The target is the large ribosomal subunit protein uL24 from Pseudomonadota.

Target sequence: MKRIKSGDEVIVIAGKSKGHIGKVLRVIDDAVVVEGGNLIKKHIKPNPQKPENKGGIIAREAPLHVSNVAHYNPVTKKADKVGFKYLESNGVSKKVRYYKSNNEIIDRI

Starting binder sequence: GDAEEAAERLFAVYDAFFDELAARRVRLSARELEELPELFLDFVDEHQDEDDIEAAARRLRRLFRRFLRRVERRR

This is the structural model for those sequences.
């Protein structure tokens, strides 16, 4: 089971986006794309030959290495580590993730 | 505007490439993680005035395929 999954709330702990909190949009092996995190921006220049083209700024998330993010615990409002444990649900044992600082379950059924 | 729509089309190609990388479980080095967005931004800057945005999108996809081949040959 991977520690970081799409939909997880994470905080950037290193790099240009340090301090940013957001949801994981994609996981690529050892990198993640975080909503609003590590934005790449491009200023689109106005084109005088096309007056309707006024230019602007476009932005998109660039990937972050997993070592640069941590889980964000919304109760403690801090970066946290996750652990794994088994819970029984409907007679079936399921492996779930939990926040280590307050033992709250991350994976909800 | 039209230029913003064109840029969003190119960003769609960029996003789709990340979906491909995730599906193939491609491992990128730290240098490659930095290189990919720079490659994309340079492409957008070079092609921001193109009238045929679908042709630009096809060129961008070819550029990303070349990048992927380089990554896979690194092994």
């Amino acid at each position: 089971m991977k520690r970081i999954k799409s939909g997880d709330e994470v905080i950037v702990i290193a790099g240009k986006s340090k301090g940013h909190i957001g949801k994981v949009l994609r996981v690529i092996d050892d990198a993640v794309v975080v909503e609003g995190g590590n934005l790449i921006k491009k200023h689109i220049k106005p084109n005088p030959q096309k007056p309707e083209n006024k230019g602007g700024i476009i932005a998109r998330e660039a990937p972050l290495h997993v070592s640069n993010v941590a889980h964000y615990n919304p109760v403690t409002k801090k970066a946290d580590k996750v652990g794994f444990k088994y819970l029984e649900s409907n007679g079936v044992s399921k492996k779930v993730r939990y926040y280590k600082s307050n033992n709250e379950i991350i994976d909800r059924i | 505007g039209d230029a913003e729509e064109a840029a969003e089309r190119l960003f769609a190609v960029y996003d789709a490439f990340f979906d491909e990388l995730a599906a193939r479980r491609v491992r990128l080095s730290a240098r490659e993680l930095e290189e990919l967005p720079e490659l994309f931004l340079d492409f957008v800057d070079e092609h921001q005035d193109e009238d045929d945005i679908e042709a630009a999108a096809r060129r961008l996809r070819r550029l990303f395929r070349r990048f992927l081949r380089r990554v896979e040959r690194r092994r």

Every structure and every verdict on binding here is a prediction drawn from a modeled interface, not a measurement.

The first step introduces F18W and L21M, and the variant ranks lower than the starting design. Both positions lie in the binder's first helix, where Phe18 rests against the target's Ile28 and Pro63 and Leu21 only grazes Ile28. The variant cannot be placed on the target with confidence. The larger tryptophan ring may crowd this nonpolar patch, but its effect cannot be separated from that of the methionine.

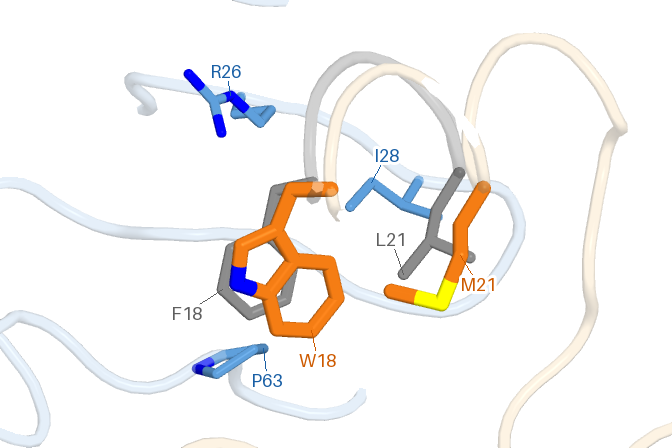
F18W and L21M near the target's Arg26, Ile28 and Pro63, with old side chains in gray, new ones in orange and target residues in blue. Each close-up shows one of several predicted models, with close polar atoms joined by dashes; some don't hold up in repeat predictions, and the text doesn't count them.

With L33V and D51A, predicted binding is essentially unchanged. In the binder's second helix, Leu33 lies against the target's Ala31, Pro63 and His65; valine keeps Pro63 and His65 but trades Ala31 for Leu64. In a binder loop, alanine removes the salt bridge from Asp51 to the target's Lys50. The smaller hydrophobic residue seems tolerated and the salt bridge dispensable, although opposing effects could cancel. The starting design is retained.

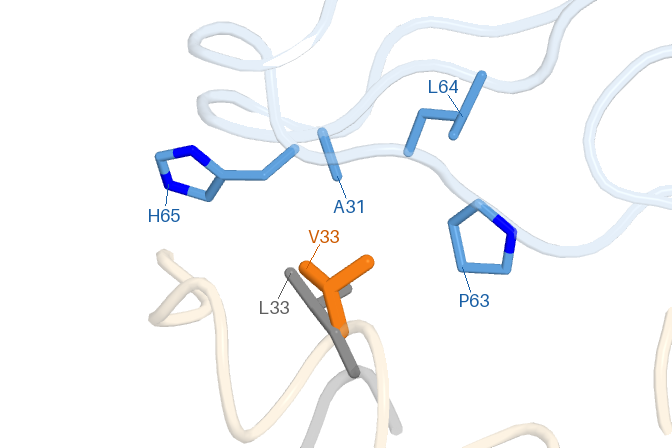
L33V beside the target's Ala31, Pro63, Leu64 and His65.

The next pair, F11D and P37Y, is disfavored by the calculation. The binder's Phe11, in the first helix, covers the target's Ile58, Ala59 and Arg60, while its Pro37, in the second, sits against the target's Ile40 and Ala62. No reliable arrangement emerges for the variant. Aspartate puts a charge where a ring covered nonpolar atoms, and tyrosine needs far more room than proline, so either could be responsible.

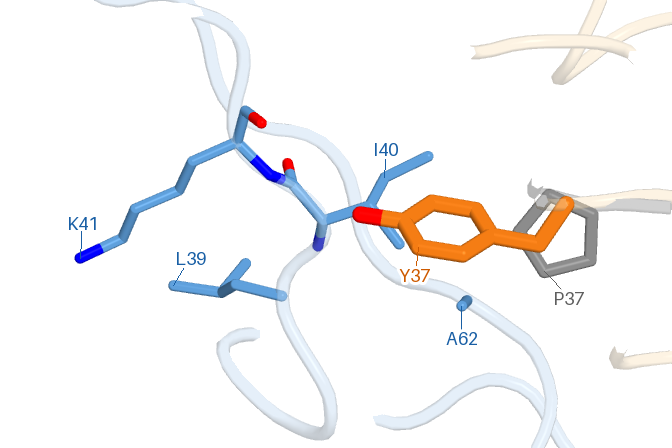
P37Y with the target's Leu39, Ile40, Lys41 and Ala62, the variant overlaid on the earlier design's pose.

When F18L and A30L are combined, predicted binding is greatly improved. The binder's residue 18 shifts from the target's Ile28 and Pro63 to its Arg26, whose long side chain offers nonpolar surface as well as charge. In the second helix, Ala30 had no stable partner, whereas leucine reaches the target's His65. A salt bridge from the binder's Arg27 to the target's Asp29 is lost. A better fit at position 18, added coverage at position 30, or both could explain the gain. Both mutations are carried forward in what is now the best design so far.

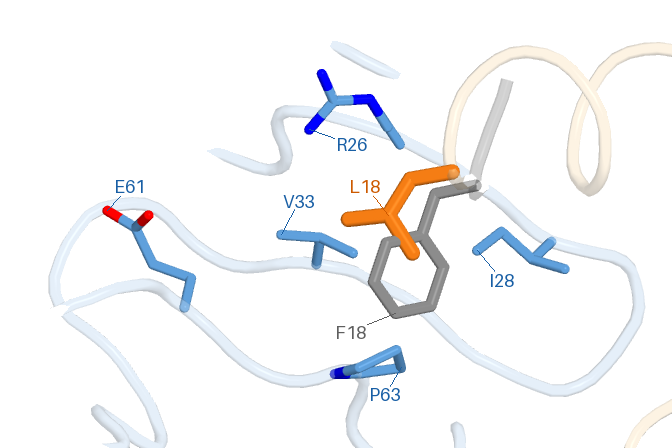
F18L among the target's Arg26, Ile28, Val33, Glu61 and Pro63.

D15Y with P37W ranks far lower than the best design so far. In the first helix, the binder's Asp15 forms a salt bridge with the target's Arg60 and a backbone hydrogen bond with its Arg26. Tyrosine removes the complementary charge, and tryptophan brings bulk to the proline's place beside the target's Ile40 and Ala62. The variant has no dependable pose, as with the earlier aromatic residue at position 37, which suggests that space there is limited.

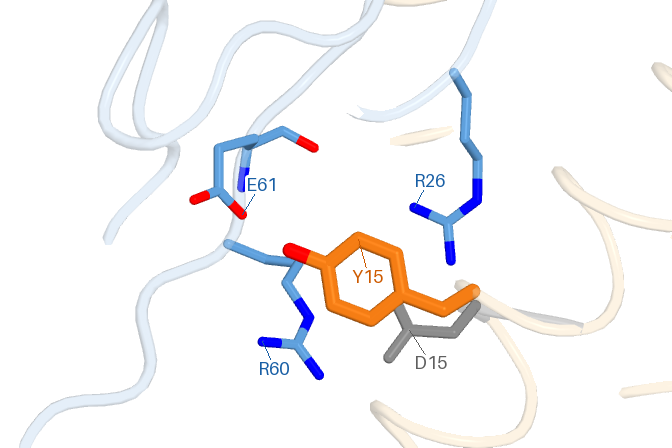
D15Y near the target's Arg26, Arg60 and Glu61, with the variant superimposed on the earlier design's pose.

The following step makes L21Q and L41M, and predicted binding is reduced. The binder's Gln21 still lies against the target's Ile28, but offers a polar amide to a hydrocarbon side chain. In the second helix, Met41 extends beyond leucine's partner, the target's Ile40, to Lys42, Ile58 and Ala59. Meanwhile, the binder's Tyr14 loses its hydrogen bond to the backbone of the target's Glu61, and the binder's Leu33 leaves the target's His65. The wider reach apparently fails to repay these losses.

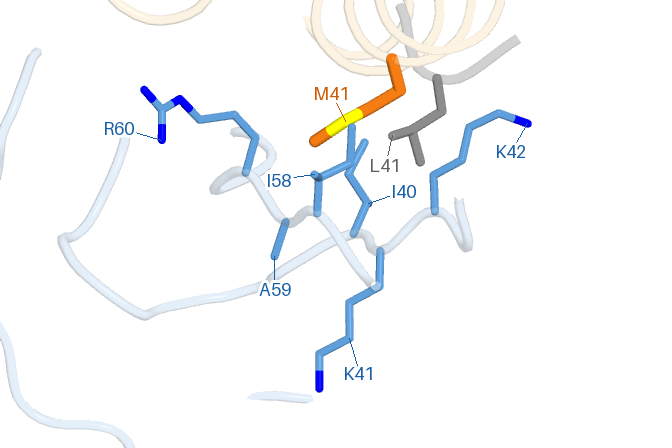
L41M with the target's Ile40, Lys42, Ile58 and Arg60.

A3H and F11E, both in the first helix, give a variant that ranks lower. The binder's residue 3 moves from the target's Asn53 to Glu52. Its Glu11 hardly reaches the target's Arg60 and no longer covers Ile58, so an opposite charge seems a poor substitute for the ring. The binder also shifts as a whole, and the same contacts from Tyr14 and Leu33 disappear.

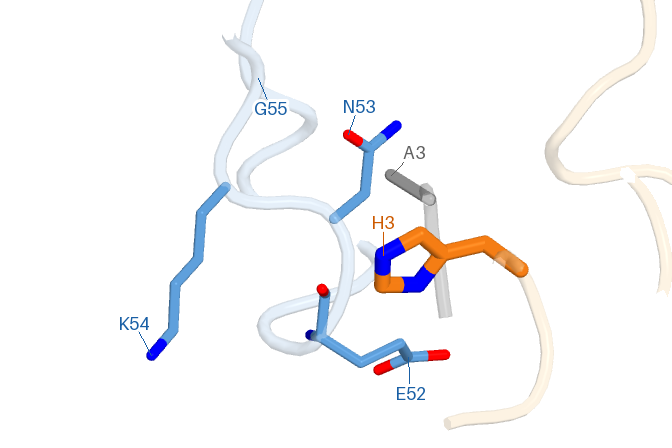
A3H beside the target's Glu52, Asn53, Lys54 and Gly55.

The calculation is next given L18N and D45E, which it strongly disfavors. The binder's Leu18 had leaned on the target's Arg26, and its Asp45, in the second helix, on the target's Lys42. The variant's placement is too uncertain to assign new contacts. Glutamate keeps the charge and merely lengthens the side chain, while asparagine makes a hydrophobic position polar, so L18N is the likelier cause, though this is an inference.

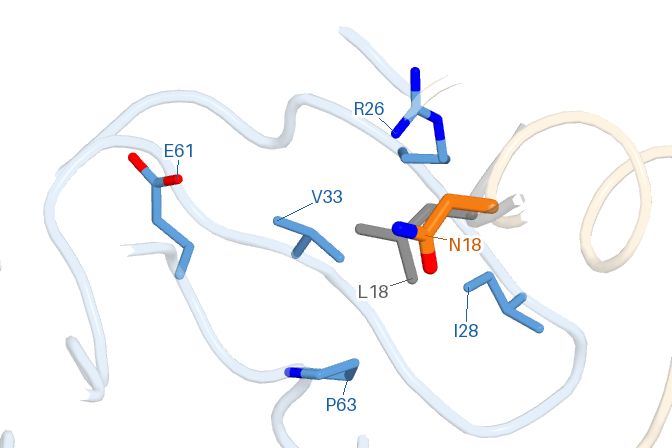
L18N among the target's Arg26, Ile28, Val33, Glu61 and Pro63.

F11Y together with L21V also leaves predicted binding reduced. The binder's Tyr11 only brushes the target's Ile58 and Arg60, which phenylalanine had covered, while its Val21 stays against the target's Ile28. The binder's Asp42 gains a salt bridge with the target's Lys42, but its Tyr14 loses the backbone hydrogen bond and its Leu30 leaves the target's His65. Even an added hydroxyl may disturb the seating at position 11, although the shorter valine could contribute.

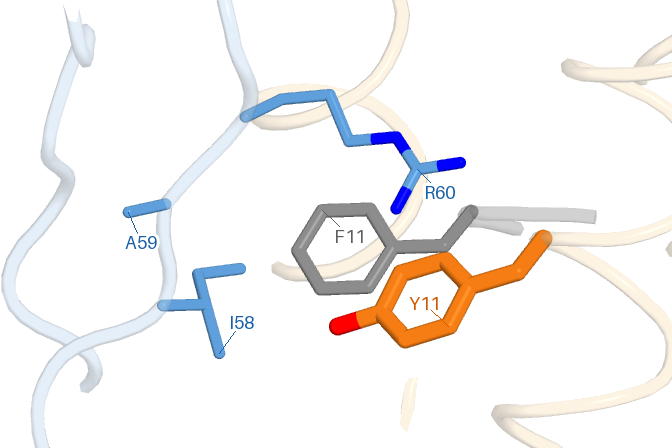
F11Y next to the target's Ile58, Ala59 and Arg60.

For D15F and A22L, both in the first helix, the ranking is much lower. The binder's Ala22 made only glancing contact with the target's Val27 and Ile28, and the variant yields no trustworthy pose to show where leucine would go. Phenylalanine at position 15 cannot form the salt bridge to the target's Arg60. Both aromatic replacements of Asp15 have now accompanied large losses, consistent with a preference for a small acid between the target's arginines.

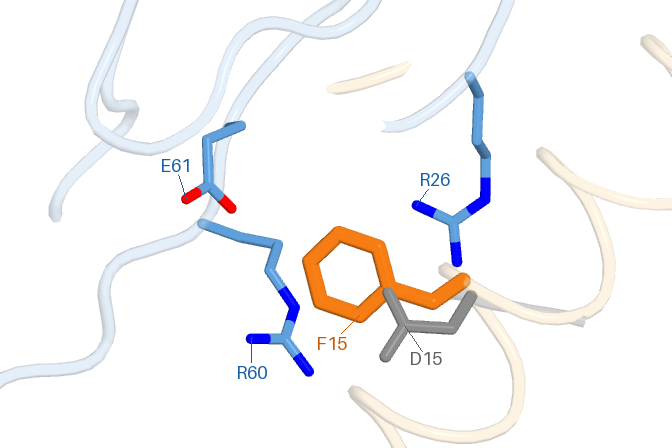
D15F near the target's Arg26, Arg60 and Glu61, with the variant placed on the earlier design's pose.

Y14Q and E50L are made next, and predicted binding is sharply reduced. From the first helix, the binder's Tyr14 both lies along the target's Arg60 and hydrogen bonds to the backbone of its Glu61. Glutamine scarcely meets Arg60 and loses the bond. The binder's loop position 50 has no lasting target contact as either glutamate or leucine, which points to the missing tyrosine as the probable cause.

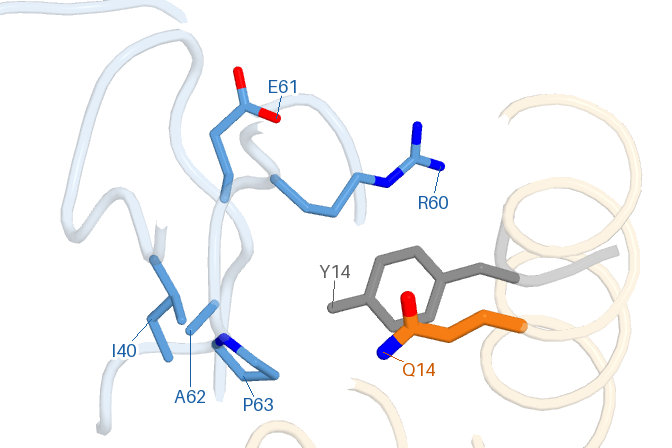
Y14Q with the target's Ile40, Arg60, Glu61, Ala62 and Pro63.

The variant carrying Y14H and D19P ranks far lower. The binder's His14 touches the target's Ile40 in place of Arg60 and makes no bond to Glu61; like glutamine, it apparently cannot reproduce tyrosine's reach. Further along the first helix, Pro19 still contacts the target's Arg26 but lacks the salt bridge that aspartate made. Proline also has no backbone amide hydrogen and may distort the helix.

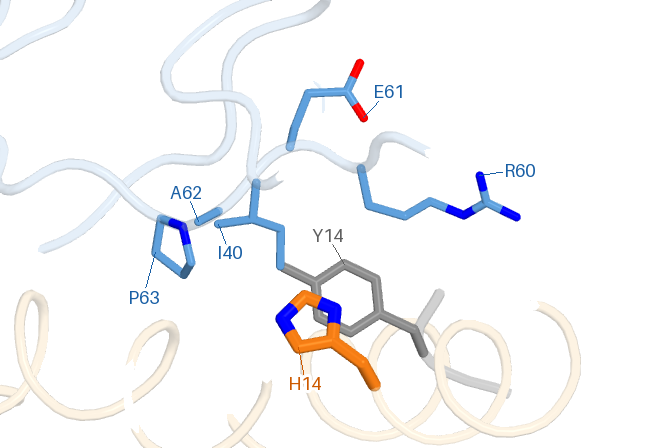
Y14H with the target's Ile40, Arg60, Glu61, Ala62 and Pro63.

F11D, this time paired with V44M, is strongly disfavored by the calculation. The binder's Asp11 forms a salt bridge with the target's Arg60 but abandons Ile58, while its Met44, in the second helix, touches the target's Ile58 as valine did. The binder shifts, its Tyr14 loses the backbone hydrogen bond, and its Leu33 parts from the target's His65. As with glutamate, the inference is that charge at position 11 does not make up for lost nonpolar cover.

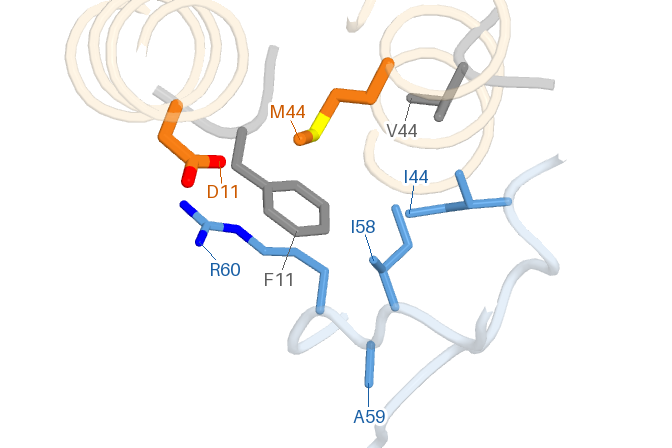
F11D and V44M around the target's Ile44, Ile58, Ala59 and Arg60.

Another step brings L41T and Q48E, and the variant ranks higher. The binder's Thr41 retains only slight contact with the target's Ile40, against which leucine had packed, and its Tyr14 now reaches that isoleucine. In the loop after the second helix, the binder's Gln48 had rested on the target's Ile44; glutamate instead forms a salt bridge with the target's Lys42. The binder's Leu18 also gains the target's Pro63. The new charge pair is a plausible benefit, and the smaller threonine may let the helices settle closer, but neither is tested alone. This variant becomes the best design so far.

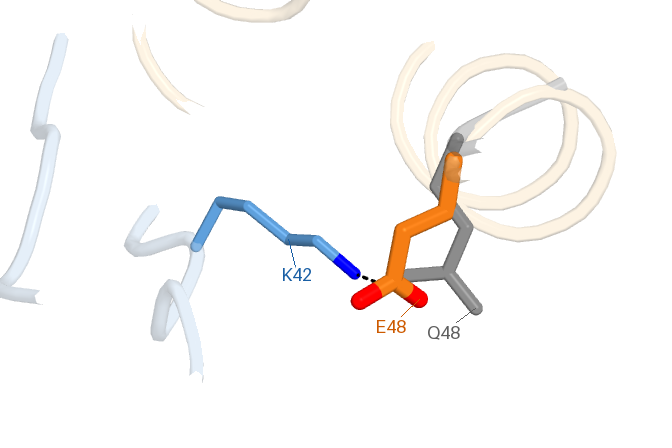
Q48E beside the target's Lys42, with the old binder overlaid on the new pose.

With D19W and L33E, predicted binding is greatly reduced. Tryptophan removes the salt bridge between the binder's Asp19 and the target's Arg26. Glutamate places a charge where the binder's Leu33 met the target's Ala31, Pro63 and His65, a largely nonpolar patch that had accepted valine. No confident model of the complex results, and either mutation could account for that.

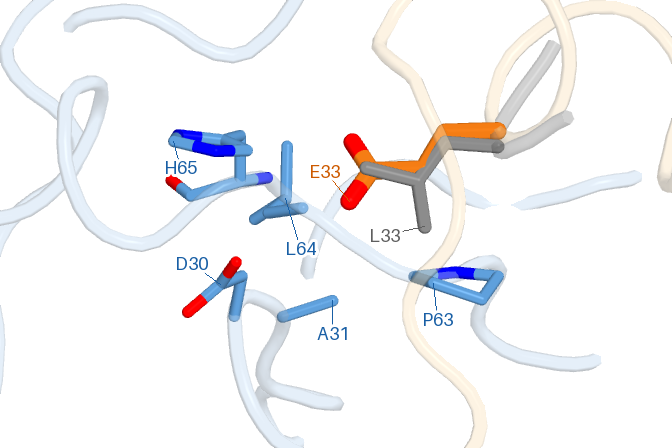
L33E near the target's Asp30, Ala31, Pro63, Leu64 and His65.

The pair E4G and V44M is favored by the calculation. Near the start of the first helix, the binder's Glu4 skimmed the target's Ile44 and Ile58; glycine is similarly peripheral and also brushes Asn53. The binder's Met44 lies against the target's Lys42, as valine did in the preceding design, and its Glu48 gains a salt bridge with the target's Lys45. The contacts at the mutated positions do little to explain the improvement. Because V44M appears here as well, the earlier large loss more probably arose from F11D, although the surrounding sequence differs. Both mutations are kept.

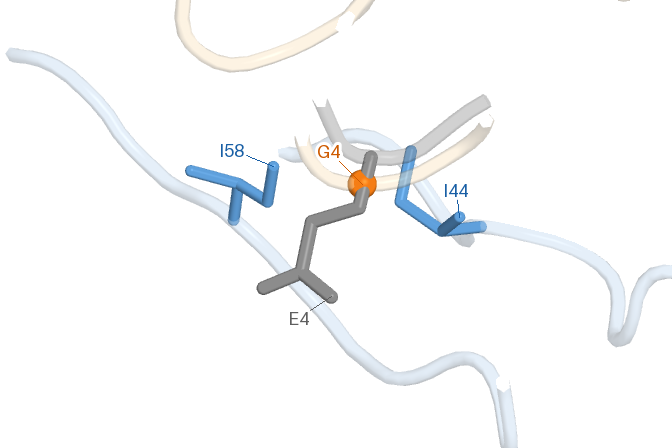
E4G beside the target's Ile44 and Ile58.

This variant is the best design overall. It carries E4G, F18L, A30L, L41T, V44M and Q48E, ranks far higher than the starting design, and has a confidently predicted interface.

Final binder sequence: GDAGEAAERLFAVYDAFLDELAARRVRLSLRELEELPELFTDFMDEHEDEDDIEAAARRLRRLFRRFLRRVERRR

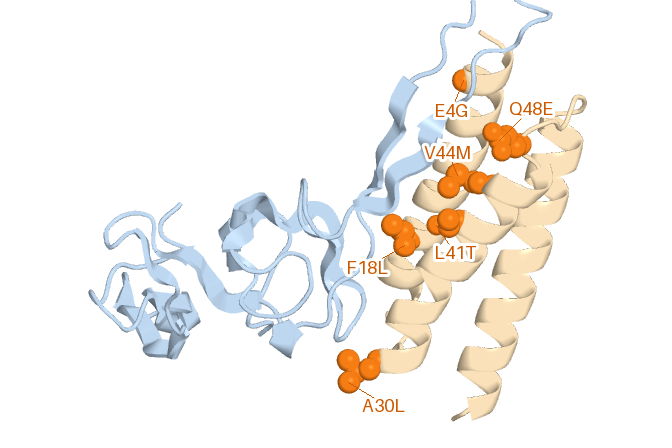
The final complex, with the target in pale blue, the binder in pale orange and side chains that differ from the start as orange spheres.

On this target, the predictions favor a nonpolar center bordered by acidic residues, although every mutation was judged as part of a pair. The binder's first helix presents phenylalanine at position 11 to the target's Lys42, Ile58 and Arg60, and tyrosine at 14 to Ile40, Arg60 and the backbone of Glu61. Leucines at binder positions 18 and 21 cover the target's Arg26, Pro63 and Ile28. In the second helix, aliphatic residues at 30 and 33 suit the patch around the target's His65, compact proline at 37 fits against the target's Ile40 and Ala62, and the preferred design has a small residue at 41 and methionine at 44. Acids at binder positions 15 and 19 pair with the target's Arg60 and Arg26, and those at 45 and 48 with its Lys42, the latter also reaching Lys45.

The predictions argue against charged or polar replacements at binder positions 11, 18 and 33, shorter substitutes for Tyr14, large rings at 18 and 37, and giving up the acids at 15 and 19. They favor new salt bridges chiefly where these add to the central packing and leave the Tyr14 hydrogen bond intact.